Side-chain swaps in a nanobody against a DUF1871 protein

The target was a DUF1871 domain-containing protein from Bacteroidales.

Target sequence: MDKVSEDINHILAKWDPIGVGENIATDEYKGYIPMILHLLPNRQELMEYLENVLMNEMGLDYNSNNKNHLYDLQKICNSLIEIYQNHKK

Starting nanobody, numbered sequentially along the chain: EVQLVESGGGVVQPGGSLRLSCAASGFTPRSYALYWYRQAAGIERELIATIYKGKKTLYVDSVKGRFTISRDNSENTMYLQMNSLRAEDTGLYYCARRGGFSGRKLYWGQGTLVTVSS

Predicted complex (target, then binder):
């Protein structure tokens, strides 16, 4: 796995939205990395993709009308965008 | 009111099988990730399996290949099929749902006791 993908995986594993724990989280979210890379750095498309994953694949009670939920997801997206931008420098 | 009720626990010999059930009410269970946890005496509850809304399943290494999580598409019931049971599987088994995306709170049942004893 290349460096940018490793950095993305670190963010996803630390976030661990399902709550599977550190050992499992290191591998659990790798399947989302190809689409995340494809959508970066487009914030709106990345937000929509991750919202869909949370609500429809995982089945978490994420709600974009809940300001705390939205803010928490925006922080994750900001971190992913920052990794992408730092890699391009 | 979110409620979860486990059943199907009992005493079984090593190598045996049990099927646990989780009856859910107050929400639509197939719309949520659902979890099984267990707790041995003197130990923190530990995650053992989860099933996503999209039906992906996940198991911790200690139960992988022996336990199967599933749910009934037409009913508000989740199952844990436990095969090849071992003494270390003894404990109180809980089904759970997360209570909030940001809050990390879990809704728990009262648990069902599984005893694996020769």
């Amino acid at each position: 796995m290349d460096k940018v993908s490793e950095d993305i995986n670190h963010i996803l594993a630390k976030w661990d939205p399902i709550g599977v724990g550190e050992n499992i989280a290191t591998d659990e979210y790798k399947g989302y990395i190809p689409m995340i890379l494809h959508l970066l750095p487009n914030r709106q498309e990345l937000m929509e993709y991750l919202e869909n994953v949370l609500m429809n694949e995982m089945g978490l009670d994420y709600n974009s009308n809940n300001k705390n939920h939205l803010y928490d997801l925006q922080k994750i997206c900001n971190s992913l965008i920052e990794i992408y931008q730092n890699h391009k420098k | 009111e979110v409620q979860l009720v486990e059943s199907g626990g009992g005493v079984v010999q090593p190598g045996g099988s049990l099927r646990l059930s989780c009856a859910a009410s107050g929400f639509t269970p197939r719309s949520y990730a659902l979890y099984w946890y267990r707790q041995a005496a003197g130990i923190e509850r530990e995650l053992i399996a989860t099933i996503y809304k999209g039906k992906k399943t996940l198991y911790v290494d200690s139960v992988k290949g022996r336990f199967t999580i599933s749910r009934d598409n037409s009913e508000n019931t989740m199952y844990l099929q436990m095969n090849s049971l071992r003494a270390e599987d003894t404990g109180l088994y809980y089904c759970a749902r997360r209570g909030g995306f940001s809050g990390r709170k879990l809704y728990w049942g009262q648990g069902t006791l599984v005893t694996v004893s020769s």

All structures and binding effects described here were computed, not measured.

The first variant, G54N, showed better predicted binding than the starting design. In the binder's CDR2, G54 had made a backbone-to-backbone hydrogen bond with target E57. Asparagine kept that bond and also packed against E57, so the gain probably came from contact that glycine, lacking a side chain, could not supply. G54N was carried forward.

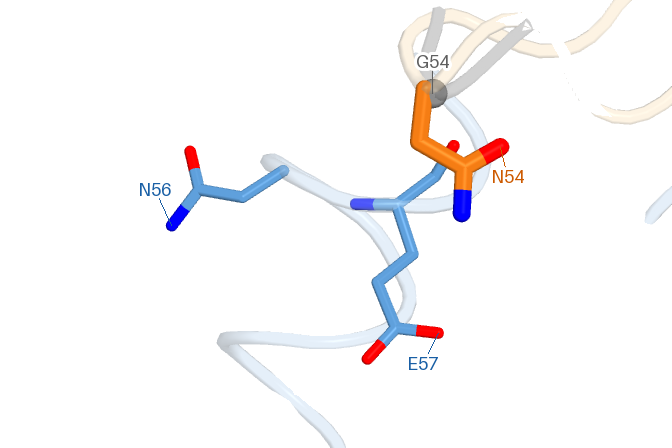
G54N near target N56 and E57, with the old residue in gray, the new one in orange and the target's residues in blue. In every panel, a dashed line is a polar contact in that particular model; the description keeps to bonds found in a majority of the models.

The modelled interaction of the K53L variant lost a great deal of strength against the best design so far. K53, in CDR2, had lain against target N56 and G59 while its backbone bonded to those of E57 and M58. With leucine, the binder could not be placed reliably. A branched, nonpolar side chain may have suited this polar helix end less well than a slender, flexible lysine.

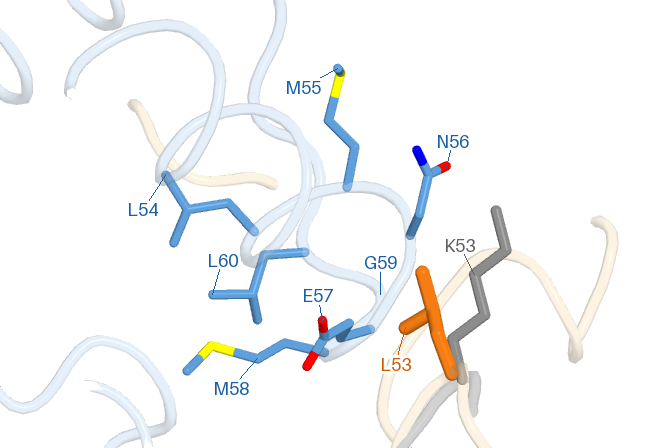
K53L, overlaid on the earlier design's pose, with target residues L54 through L60.

Consider S102P, in CDR3. It was predicted to hurt binding badly. Serine had formed a hydrogen bond with D72 on a target helix, and the variant had no dependable bound structure. Proline has no hydroxyl to offer an aspartate and also restricts the backbone, and either could have been responsible.

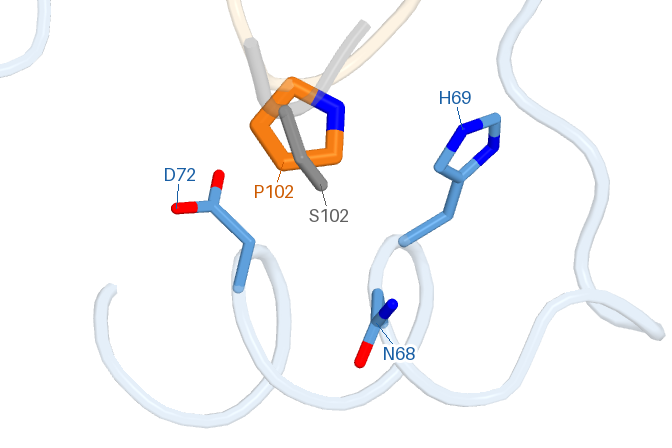
S102P with target N68, H69 and D72.

The R97Y/R104L variant showed far poorer computed binding. Of these two CDR3 arginines, R97 had only grazed target D61 in the best design so far, while R104 had hydrogen-bonded to the backbone of target W15 and D16. No trustworthy complex emerged after the swaps. Leucine's side chain cannot make such bonds, but the loss could not be assigned to either swap alone.

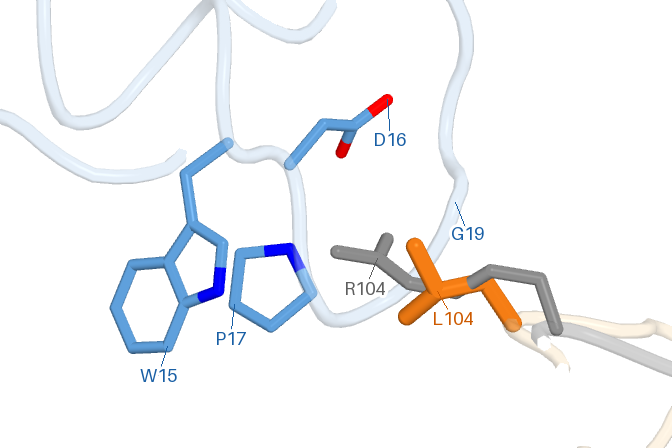
The R104L swap with target W15, D16, P17 and G19.

The interaction made by the F101R variant was predicted to be much weaker than that of the best design so far. From CDR3, F101 had nestled among target L54, L60, Y62 and H69, a largely hydrophobic and aromatic patch. The arginine variant's position on the target was uncertain. Trading a nonpolar ring for a charge that is costly to bury was a likely cause.

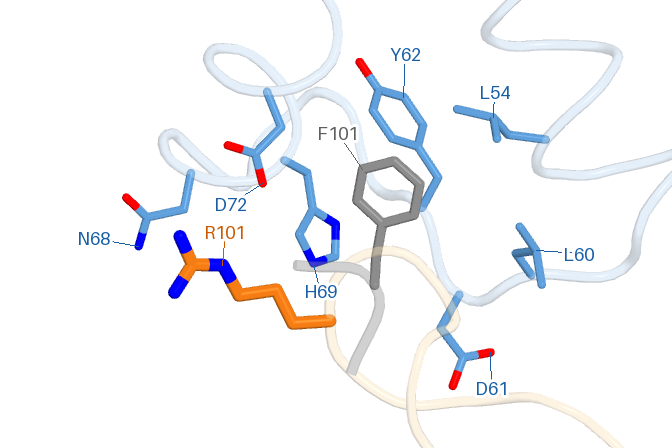
F101R with target L54, L60, D61, Y62, N68, H69 and D72.

Next came R98W, also in CDR3. It was predicted to harm binding severely. R98 had made a hydrogen bond to the backbone of target I18, and with tryptophan no clear binding arrangement was found. The broad, rigid ring may have been unable to reach that target loop as arginine had.

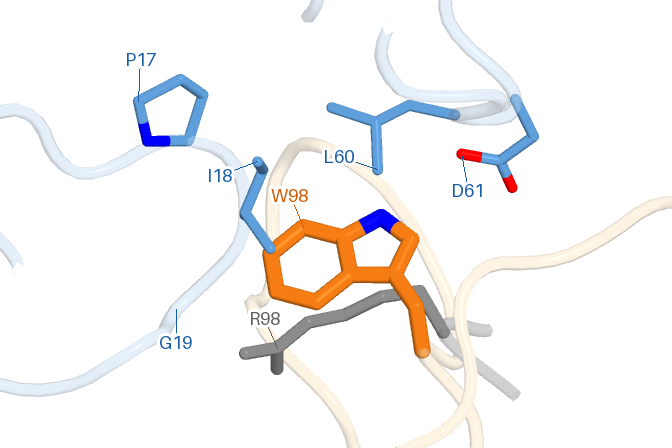
R98W with target P17, I18, G19, L60 and D61.

The A33G variant showed much poorer predicted binding. A33, in CDR1, had formed backbone hydrogen bonds with target M58 and G59. Glycine could in principle make the same bonds, yet the variant could not be positioned with confidence, so the contacts alone did not explain the result. Removing the methyl group may have loosened the loop or left a gap.

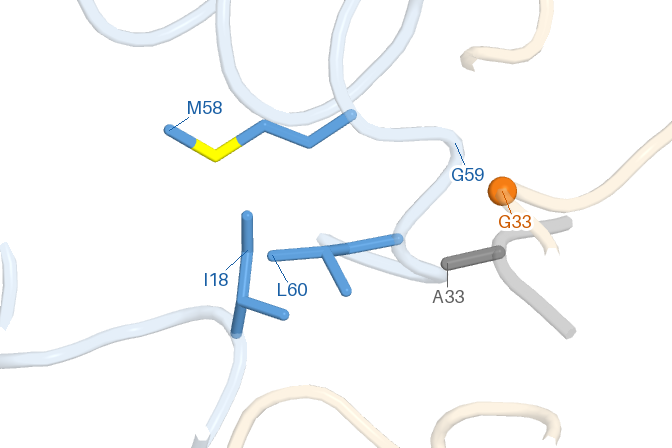
A33G with target I18, M58, G59 and L60.

The computed interaction of the G100Q variant fell far below that of the best design so far in strength. G100, in CDR3, had made only faint contact with target D61, too little to explain why the variant had no reliable placement. Glycine can adopt backbone angles that other residues resist, and the loop may have needed such a turn to present the neighbouring binder residue F101. There may also have been no room for a side chain.

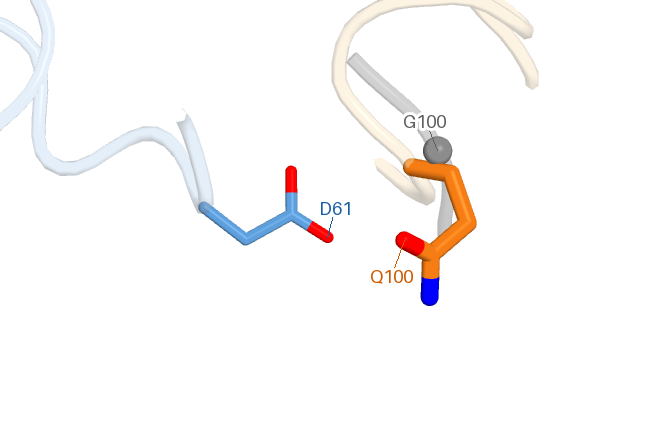
G100Q with target D61.

Now take K53Q. It was predicted to weaken binding greatly. The CDR2 lysine's packing against target N56 and G59, and its backbone bonds to E57 and M58, again gave way to an uncertain complex. Glutamine is polar and flexible, so leucine's greasiness could not account for both losses at this position. Both swaps shortened the side chain and removed its positive charge, suggesting that reach or charge mattered near this acidic stretch of the target.

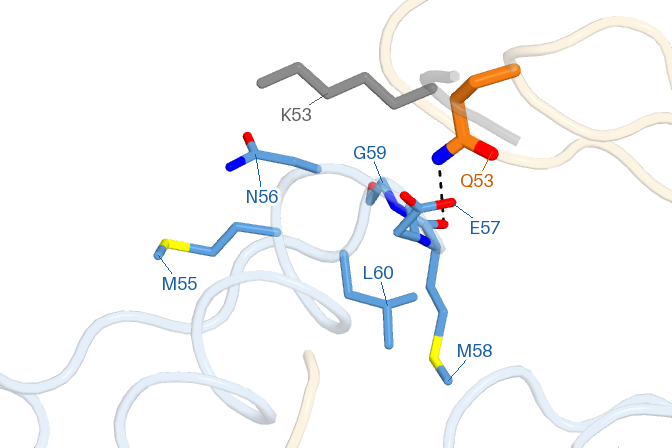
K53Q with target residues M55 through L60.

The N54P variant showed far poorer modelled binding. Binder N54 had packed against target E57 and bonded to its backbone, whereas proline made no lasting contact. Its neighbours changed too: binder K53 gained packing with target E57 but lost its bond to M58 and its contact with G59, and binder Y52 no longer packed against E57. Proline lacks a backbone NH and limits loop geometry, which plausibly disturbed this whole part of CDR2.

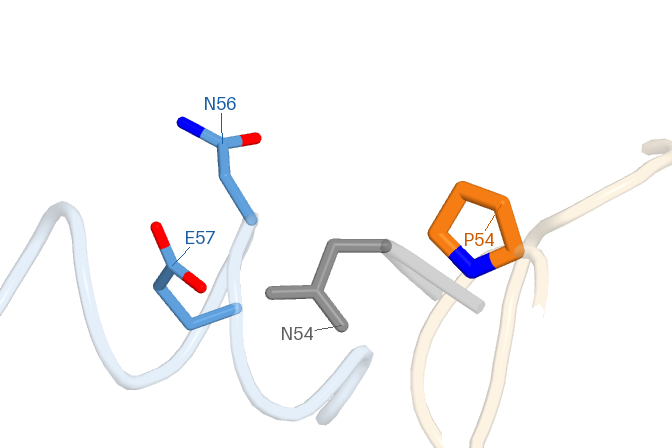
N54P with target N56 and E57.

The interaction made by the Y52R variant lost predicted strength against the best design so far. In CDR2, Y52 had packed against target I18, E57 and M58 and hydrogen-bonded to E28. Arginine still touched I18 and M58, formed a salt bridge with E28 and added a hydrogen bond to target Y32, but it lost the E57 contact. The new polar interactions apparently did not make up for the aromatic ring's fit. The best design so far still carried only G54N.

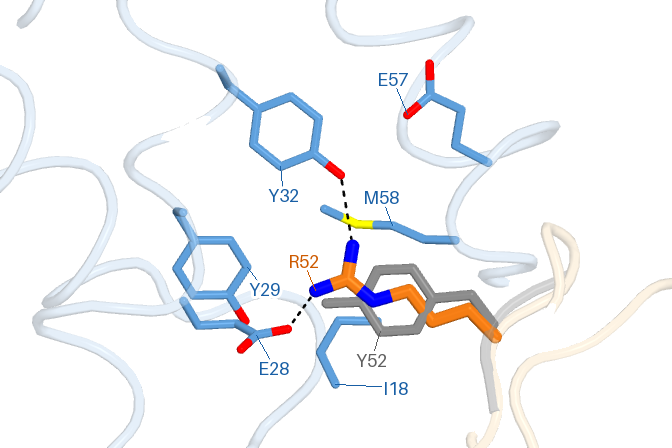
Y52R with target I18, E28, Y29, Y32, E57 and M58.

Consider G99Q, in CDR3. It was predicted to help binding. G99 had only brushed target D61, and glutamine made no persistent contact with the target, so its direct contacts did not explain the gain. Replacing a flexible glycine may have steadied the loop. The same swap had fared very badly one position along, a reminder that adjacent glycines can play different roles. G99Q was kept alongside G54N.

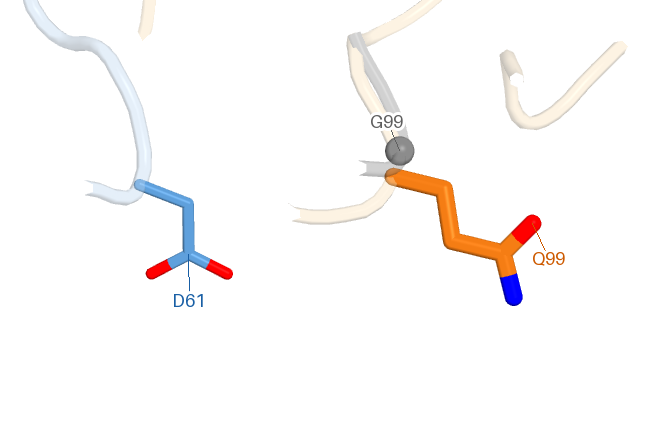
G99Q with target D61.

The R97S variant showed much poorer computed binding. In the best design so far, binder R97 had formed a salt bridge with D61 on a target loop. With serine, the bound arrangement could not be trusted. Serine is short and uncharged, so the loss of that charge pair was a likely cause. The result also suggested that replacing R97 could have contributed to the earlier R97Y/R104L outcome.

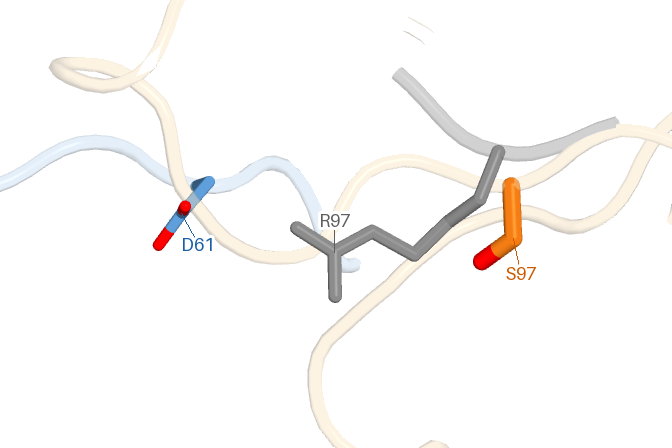
R97S, overlaid on the earlier design's pose, with target D61.

The modelled interaction of the L58Y/F101S variant was far weaker than that of the best design so far. Binder L58, in CDR2, had rested against target V20, I24 and E28, and binder F101 had occupied the patch formed by target L54, L60, Y62 and H69. The variant gave no convincing complex. Serine would leave most of that patch uncovered, which would fit the F101R result, but the bulkier tyrosine was never tried alone and may have shared the blame.

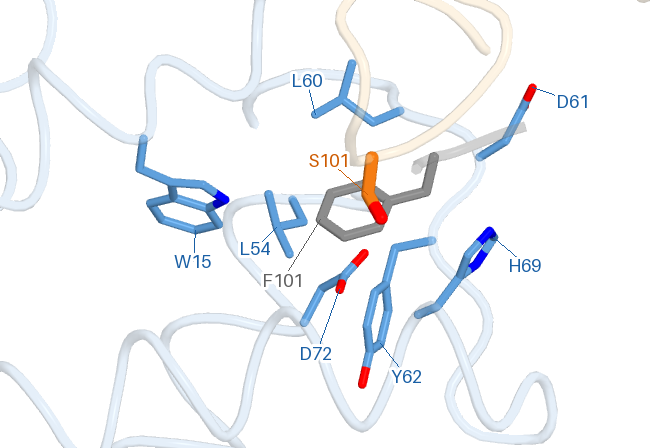
The F101S swap with target W15, L54, L60, D61, Y62, H69 and D72.

Next came A33L/L34M, in CDR1. The pair was predicted to help binding. Leucine at position 33 kept alanine's backbone bond to target G59, lost the one to M58, and added packing against target I18 and L60. Position 34 had no lasting target contact before or after. Elsewhere, binder R98 gained contact with target L60, while binder Y35 stopped packing against target I18 and binder L58 against target V20. A larger nonpolar side chain reaching two hydrophobic target residues was a plausible source of the gain, although an indirect effect of methionine could not be excluded. Both swaps were carried forward.

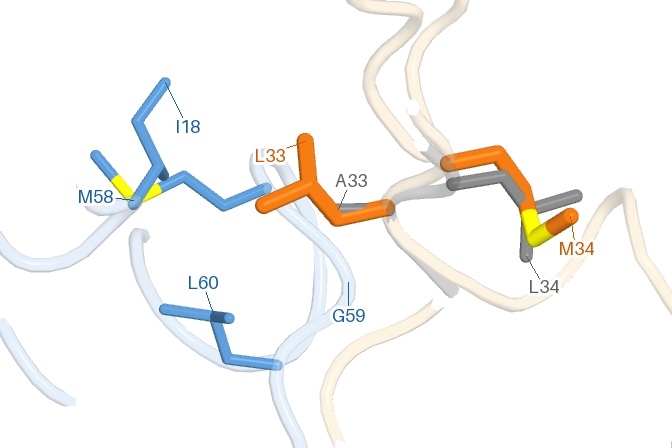
A33L/L34M with target I18, M58, G59 and L60.

The L33A/N54L variant showed poorer predicted binding. Alanine at binder position 33 recovered the backbone bond to target M58 but gave up the packing against I18 and L60, and the contact changes at binder Y35, L58 and R98 were reversed as well. Leucine at binder position 54 kept both of asparagine's interactions with target E57 and also touched N56. The outcome was consistent with leucine being useful at position 33, but because the two swaps came together, a cost from placing leucine beside polar N56 and E57 remained possible. Neither swap was kept.

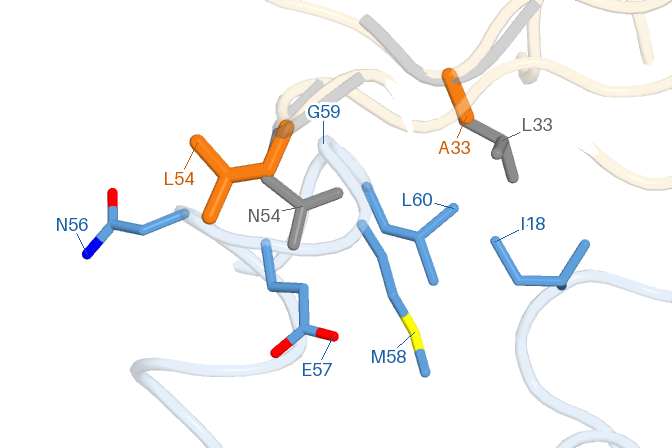
L33A/N54L with target I18, N56, E57, M58, G59 and L60.

The best design overall was A33L/L34M/G54N/G99Q. Its predicted binding was far better than that of the starting nanobody, and its interface was modelled with confidence.

Final nanobody: EVQLVESGGGVVQPGGSLRLSCAASGFTPRSYLMYWYRQAAGIERELIATIYKNKKTLYVDSVKGRFTISRDNSENTMYLQMNSLRAEDTGLYYCARRQGFSGRKLYWGQGTLVTVSS

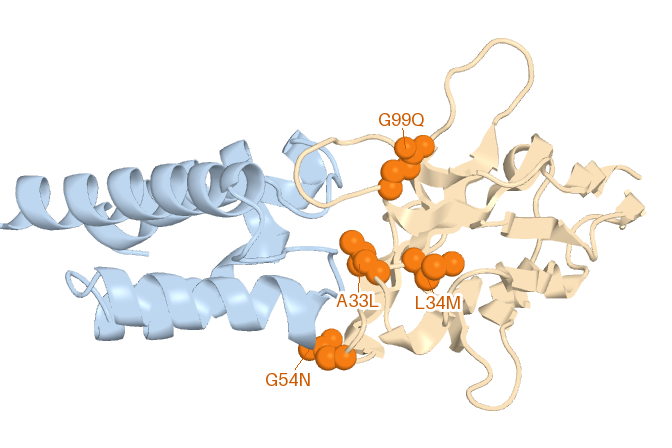
The whole final complex, with the target in pale blue, the binder in pale orange and the side chains that differ from the start as orange spheres.

Taken together, the predictions favored a binder that covered the target's hydrophobic spots with large nonpolar or aromatic side chains. Binder F101 sat among target L54, L60, Y62 and H69, and binder Y52 lay against target I18, E57 and M58 while bonding to E28. Arginine was a poorer choice at both positions, even where it made a salt bridge. Binder L33, which arrived together with M34, reached target I18 and L60, and binder L47 and L58 covered target V20 and I24 respectively.

Around these contacts, the predictions favored positive charges and hydrogen-bond donors facing the target's acidic residues and exposed backbone. Binder R97 paired with target D61, binder K56 with target E28, and binder S102 with target D72, while binder Y35, R98 and R104 bonded to the target backbone from W15 to I18. Of all these positions, Y35, L47 and K56 were never varied, so their value was inferred from contacts alone. Binder positions 33, 53 and 54 held the target backbone from E57 to G59, with lysine preferred at 53 and asparagine at 54. In CDR3, glutamine was favored at 99 and glycine at 100. The swaps to avoid, by these predictions, were proline at 54 or 102, glycine at 33, glutamine at 100, and uncharged replacements for K53, R97 or R98.